The target was YbeY, a bacterial endoribonuclease involved in ribosomal RNA maturation. The site combined the edge and face of a β-sheet with neighboring helices and acidic loops.

Target sequence: MTSIEIFNQYPQESIDIKPLRSLIDRVLKTEKWNFHINLIIVGDSEICRLNRLFLSTDDVTDVIAFSSGDDDPPGGEIYLSLDQAKIQAEEASESLLKAASRLTVHGILHLGGWDDVTDSDRDRMLKHGEVYLSGMR

The starting design was an 81-residue minibinder: MLTVAHVEVDANGRLTVVSTEEVDLSPDERARIRDRLRENGWLALLRGRHIGILDGILFVLDADDEIIGADARSYRFYASR

A model of the two together, with the target as the first chain:
Amino acid sequence: MTSIEIFNQYPQESIDIKPLRSLIDRVLKTEKWNFHINLIIVGDSEICRLNRLFLSTDDVTDVIAFSSGDDDPPGGEIYLSLDQAKIQAEEASESLLKAASRLTVHGILHLGGWDDVTDSDRDRMLKHGEVYLSGMR
Amino acid sequence: MLTVAHVEVDANGRLTVVSTEEVDLSPDERARIRDRLRENGWLALLRGRHIGILDGILFVLDADDEIIGADARSYRFYASR
């Protein structure tokens, strides 16, 4: 039995996690992926620390996904910057929940083997992810 | 005996394994590695595991802070562009 855990480590603001849990469950079931998922909601400071520590870059990022293949079923961790989600929600004139959901889906798709190295790969991945956001405001 | 992975960041910004080795670490060596990993910071994973990189080597610690090693090819890291 897989598990879905959501941890809010962004102390200045909370987000309703129940829709995020339902979304993760729907993506995993639809894609037929068998993962344990931890979603960790953080700020820019922590996600930049992780990006620097593991990927040797100071680039701005909004979501980092990692997987471990040594569990059965495998584990996946998704770090999501709520600071970046807020910026993206404002830019797109959408709810914070929808922006956070987009980043969550993007992280799950990476765990499932999707790749966004080229612009074409990124466009396909983003288009696929939008299916899961249908009907969200 | 531990299997450990030597890792580098490739041209696409992906953390990749460049080699593995088996090592036999004394209790003192393990303690020093744990201390250095704590000072550098690390990442908590599912069920309280931690990973960190020290001198180009990926280390995995279990929930009891014991170094268990990992084939880093089992760990995939993605950041949004």

All structures here were predicted, and every binding outcome was computed from their interfaces rather than measured.

In the starting model, binder residues R76, Y78 and S80 paired backbone to backbone with the target strand running from V63 to S67, while binder L43, I51 and F77 covered target F54 and F66. Each candidate was made from the baseline, meaning the best design so far, and compared with it. Mutations always refer to the binder.

The first candidate, L43V with L46T, was predicted to bind about as well as the start. The shorter valine still reached target L50, F54 and Y79, but no longer F66. Threonine at loop position 46 kept the backbone hydrogen bond to target E77 and added contact with N38, while binder L15 settled against target F54. Small gains may have offset a small loss, and the baseline stayed unchanged.

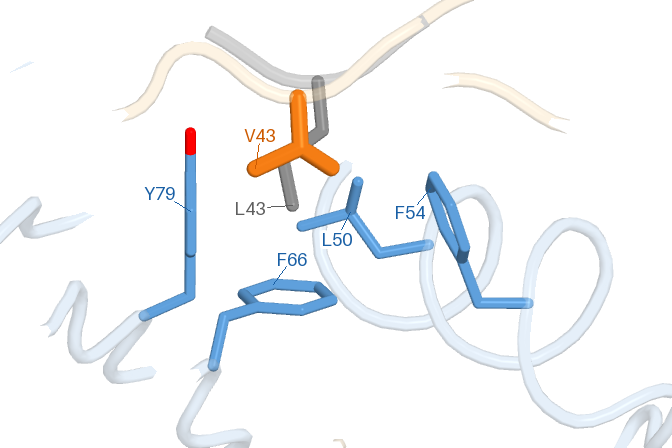
L43V beside target L50, F54, F66 and Y79, with the old side chain gray, the new one orange and target residues blue. Each close-up shows one of several predicted models, with close polar atoms joined by dashes; only those that persist from model to model count as bonds in the text.

Combining N12E, Y75N and R76H was expected to reduce affinity. In the baseline, binder N12 touched target V117, binder Y75 lay against target S68 and hydrogen-bonded to D70, and binder R76 bonded to target S67 and the L111 backbone. The candidate could not be placed reliably on the target, so the responsible mutation remained unknown.

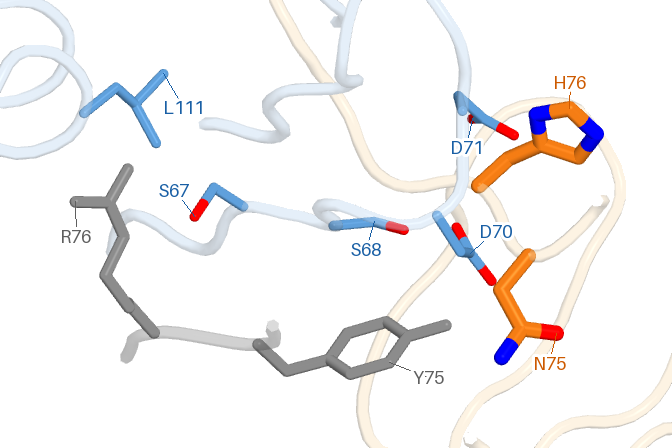
Y75N and R76H, superimposed on the baseline pose, near target S67, S68, D70 and L111.

For L43V, I53D and Y78E, the predicted effect was negative. No dependable binding arrangement emerged. Since L43V had been tolerated earlier, suspicion fell on the other mutations: one put a charge where binder I53 had met target F54, and the other removed the aromatic ring that had rested on target H110.

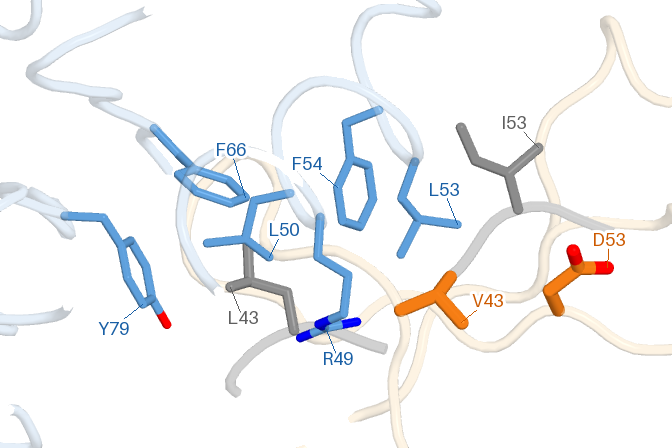
L43V and I53D, overlaid on the baseline pose, with target L50, F54, F66 and Y79.

The candidate carrying R76K and S80N was predicted to bind far better. Lysine kept the strand pairing with target S67, although it gave up arginine's additional hydrogen bonds to S67 and L111. In the binder's terminal loop, asparagine preserved serine's bonds to target T61, D62 and V63, added hydrogen bonds to H106 and R122, and fitted closely against D62, V63 and H106.

An amide reaches farther than a serine hydroxyl and offers separate donor and acceptor groups, which plausibly suited this polar pocket. The contacts pointed to S80N, though it was not tested alone. Both mutations entered the baseline.

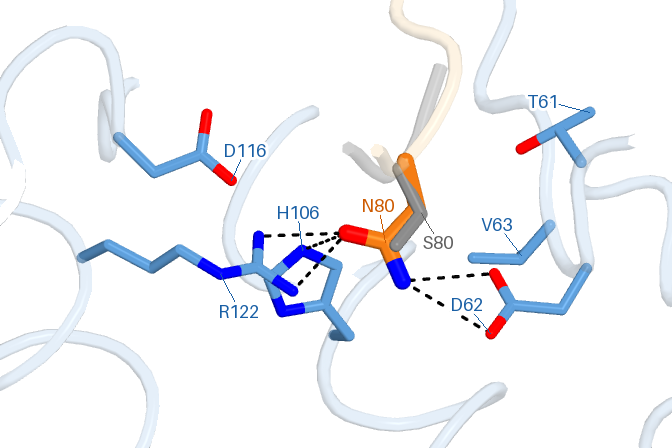
S80N among target T61, D62, V63, H106 and R122.

Together, R47H, G52I and A79H were predicted to destabilize the complex severely. Binder R47 had formed a salt bridge with target D71, while the small strand residues G52 and A79 had sat near target F54 and T61, respectively. Lost charge or added bulk could have been responsible, but the modelled placement was too uncertain to tell.

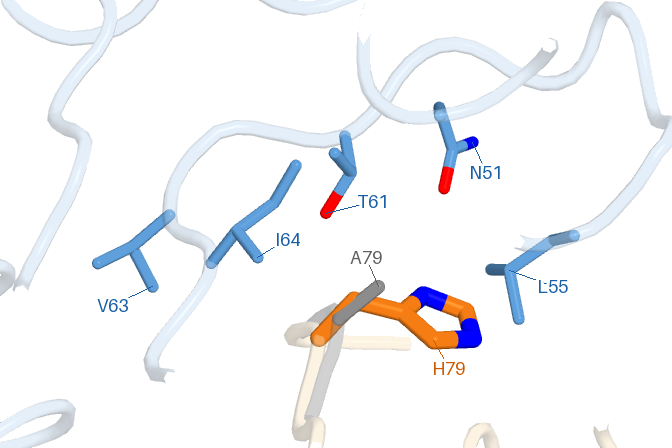
A79H with target N51, L55, T61, V63 and I64.

Pairing W42S with N80S was expected to reduce affinity sharply. Loop position 42 lost its backbone hydrogen bond to target R49. Serine at position 80 retained the bonds to target T61, D62 and V63 but no longer reached H106 or R122. This supported a role for the asparagine, although W42S may have shared the blame.

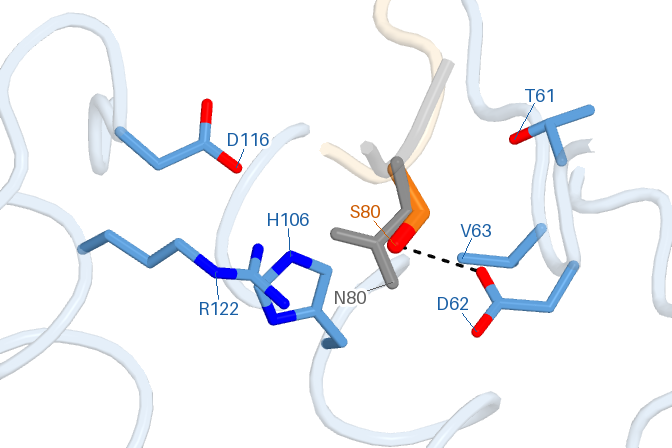
N80S beside target D62, V63, H106 and R122.

The mutations L45R, L46P and R73N were predicted to boost binding. At strand position 45, arginine maintained leucine's contact with target F66 and added salt bridges to target D71 and E77. Its hydrocarbon stem and charged tip seemed well matched to a spot where nonpolar surface bordered acidic residues.

Proline at position 46, which has no backbone NH, lost the hydrogen bond to target E77 but nestled against F7, N38, I40 and E77. Binder N73 only grazed target G69, and binder R47 gave up its bridge to target D71. All three mutations were carried forward.

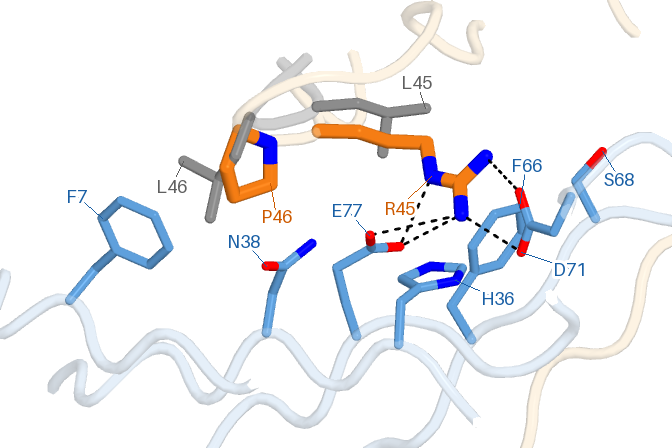
L45R and L46P near target F7, N38, F66, D71 and E77.

With K76L, F77L and N80F, the design was predicted to bind far worse. Binder L76 kept the backbone pairing with target S67, but the smaller side chain at 77 lost target L50 and N51. Phenylalanine at 80 leaned on target H106 and H110, yet could not reproduce the amide's hydrogen bonds, and the pairing with target V63 disappeared. Nonpolar contact was apparently a poor substitute there.

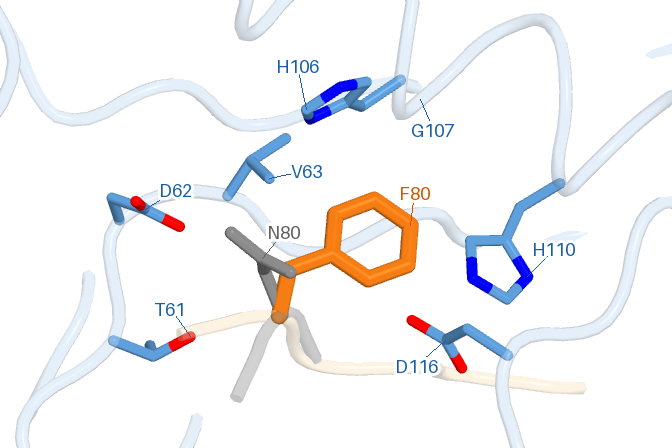
N80F with target D62, V63, H106 and H110.

The predicted effect of R45I with F77Y was negative. Isoleucine still touched target F66 but forfeited the salt bridges to target D71 and E77. Tyrosine at 77 kept much of the aromatic packing and hydrogen-bonded to target L50 and N51. Those new bonds did not rescue the candidate, whether the cost came from losing arginine or from burying a hydroxyl.

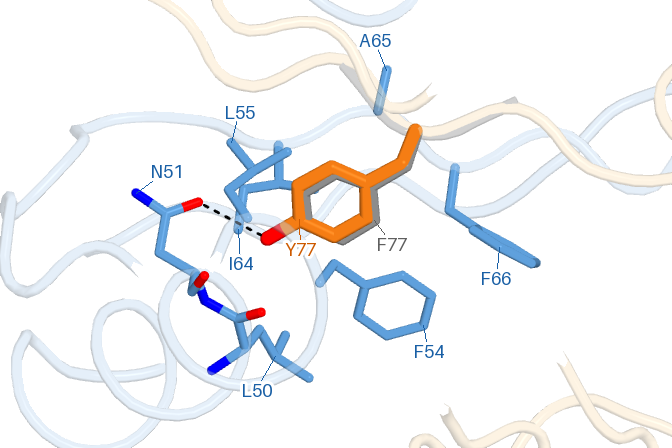
F77Y among target L50, N51, F54, L55, I64 and F66.

R14L and L43M were expected to leave affinity essentially unchanged. Methionine covered the same target residues as leucine had, namely L50, F54, F66 and Y79, again suggesting latitude among nonpolar side chains at 43. Strand position 14 lost its salt bridge to target D115 without an evident net penalty. Neither mutation was kept.

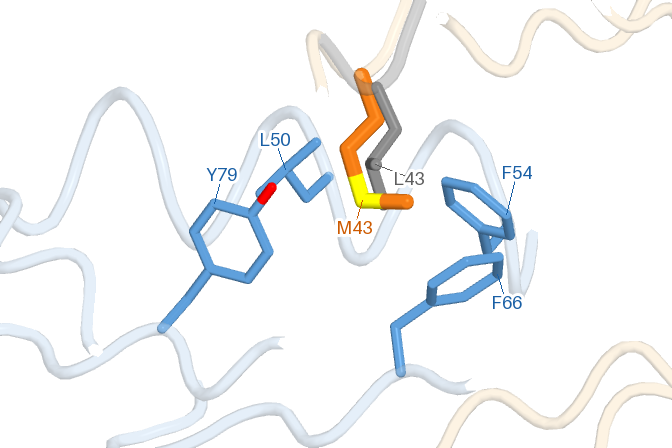
L43M against target L50, F54, F66 and Y79.

A candidate with R45A, S74K and N80S was predicted to diminish binding greatly. Lysine at loop position 74 gained a salt bridge to target D70. However, alanine at 45 could not bridge to target D71 or E77, and serine at 80 again fell short of target H106 and R122. The new charge pair evidently did not compensate for the other changes.

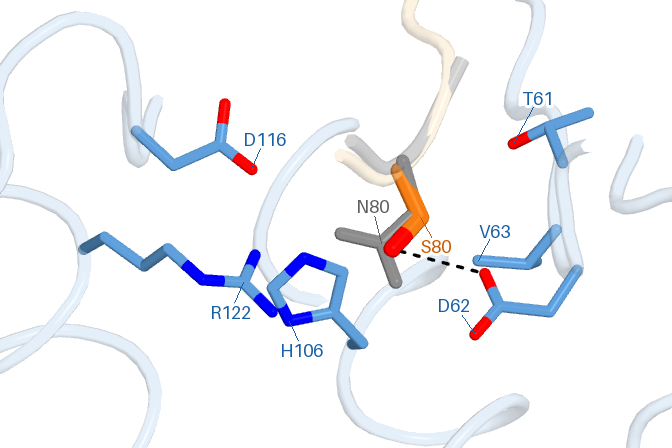
N80S near target T61, D62, H106 and R122.

Introducing R47Y and S74D was predicted to stabilize the complex. Binder R47, which by then formed a salt bridge with target E5, became a tyrosine that only brushed E5 and N38. Aspartate at 74 kept serine's backbone pairing with target G69. Binder A44 regained a backbone hydrogen bond to target Y79, but the contacts at the mutated loop positions did not explain the gain. Both mutations joined the baseline.

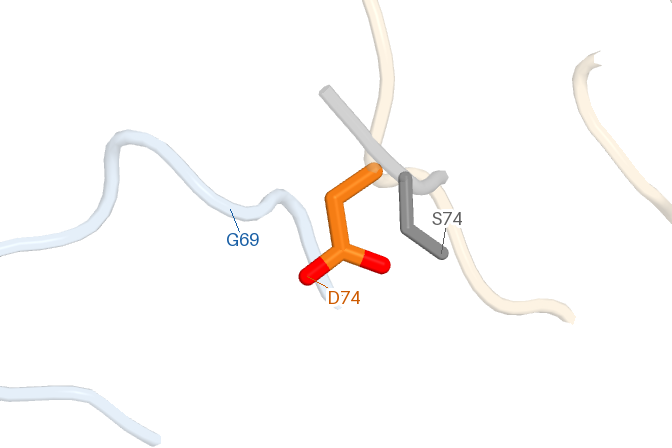
S74D beside target G69.

For I51V, Y75F and N80G, the predicted effect was strongly negative. Valine at 51 still met target F54 and F66, while phenylalanine at 75 kept target F66 but lost S68. Glycine at 80 retained only the backbone bonds to target T61 and V63. That was the most extensive local loss, suggesting that backbone pairing could not replace the amide.

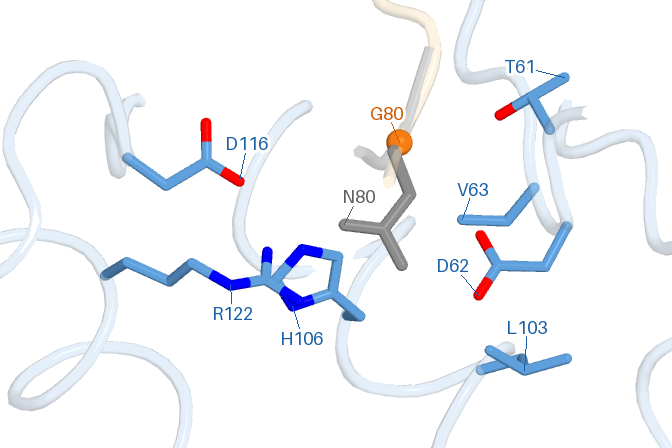
N80G with target T61, D62, V63, H106 and R122.

The combination of Y47F, I53A and N80T was predicted to bind much worse. The model offered no trustworthy pose from which to read new contacts. Alanine shortened a side chain that had covered target F54, and threonine lacked asparagine's reach, so either was a plausible cause. Binder Y47 had made little contact to begin with.

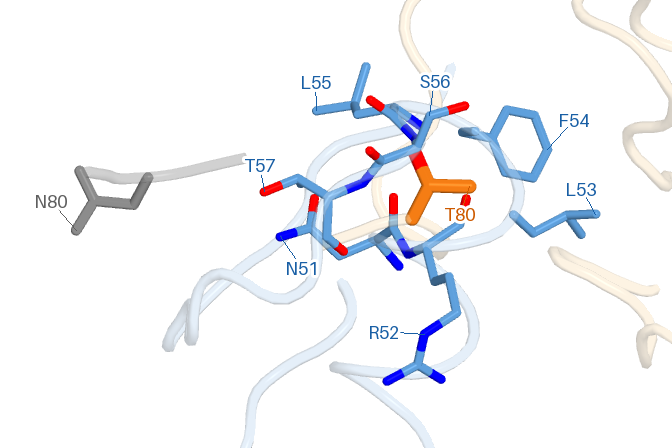
N80T, superimposed on the baseline pose, with target N51 through T57 drawn.

G13D together with R14V was expected to reduce affinity. Position 13 remained at the fringe of target L55, while valine at 14 lost the salt bridges to target D115 and D116. Because an earlier candidate had tolerated losing binder R14, charge loss alone was an incomplete explanation. Replacing glycine or adding a β-branched residue might have strained this binder strand.

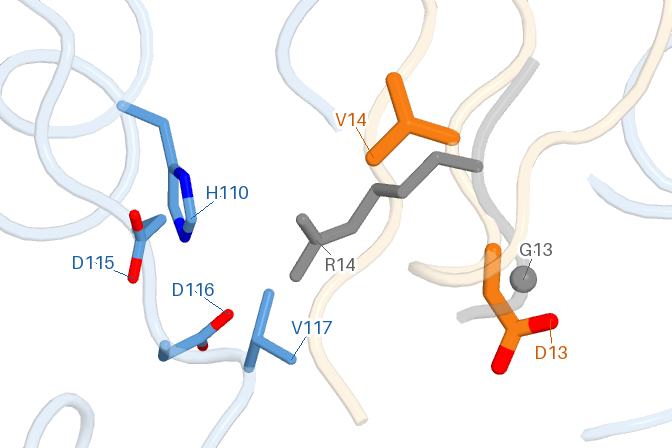
G13D and R14V with target H110, D115, D116 and V117.

The pair L15I and D71N was predicted to destabilize the complex markedly. Isoleucine at 15 still contacted target F54. Neutralizing binder D71 removed a close like-charge pairing with target D70, but the hydrogen bond to target S68 vanished too, as did the bridges from binder R14 to target D115 and D116. The local changes hardly accounted for so large an effect, and a wider shift of the binder may have contributed.

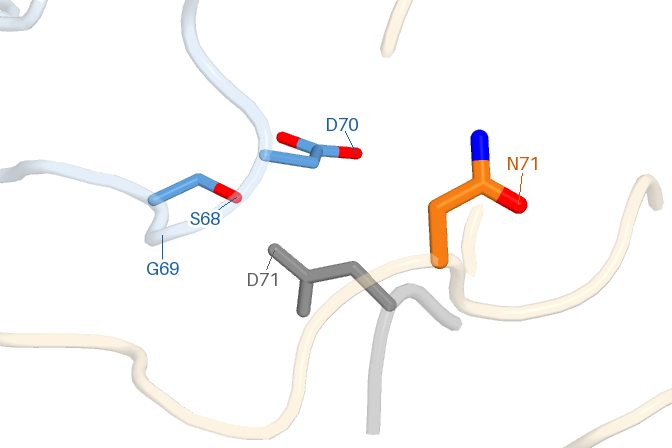
Binder D71N beside target S68, G69 and D70.

D71Y with F77W was predicted to diminish binding substantially. No convincing placement was found. Binder F77 had been enclosed by target L50, N51, F54, L55, I64 and F66, where tryptophan may have been too large. The candidate also replaced binder D71, which had bonded to target S68, so the two effects could not be separated.

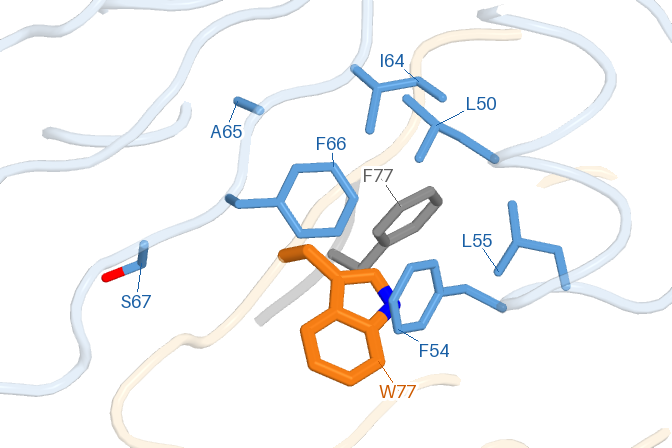
F77W among target L50, F54, L55, I64 and F66.

The best design overall carried L45R, L46P, R47Y, R73N, S74D, R76K and S80N, and was predicted to bind far better than the start, with a confidently modelled interface.

Final sequence: MLTVAHVEVDANGRLTVVSTEEVDLSPDERARIRDRLRENGWLARPYGRHIGILDGILFVLDADDEIIGADANDYKFYANR

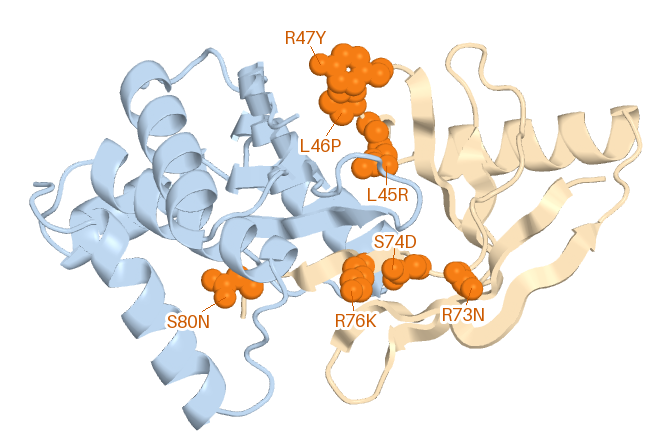
The whole final complex, with the target pale blue, the binder pale orange and side chains that differ from the start as orange spheres.

The predictions favored a binder that extended the target's sheet, pairing positions 74, 76, 78 and 80 with target G69, S67, A65 and V63. The clearest side-chain preference was asparagine at 80, hydrogen-bonded to target D62, H106 and R122. Every candidate that replaced it, whether with serine, threonine, glycine or phenylalanine, was predicted to bind far worse, although each carried other mutations.

Beside that strand, the favored design covered the patch around target F54 and F66 with nonpolar residues at binder positions 15, 43, 51, 53 and 77. Position 43 accepted valine or methionine, whereas no candidate replacing F77 matched its baseline. At the acidic rim, the predictions favored arginine at 45, reaching target D71 and E77, together with proline at 46.

With the caution due to mutations tested in groups, the predictions argued against charged or very small residues at 53, extra bulk at 52, 77 and 79, and replacing binder D71 or Y78. They did not reward every salt bridge, since those from positions 14 and 47 could be lost without a net penalty in some candidates. They favored keeping the strand pairing, the nonpolar cover and the amide at 80 intact together.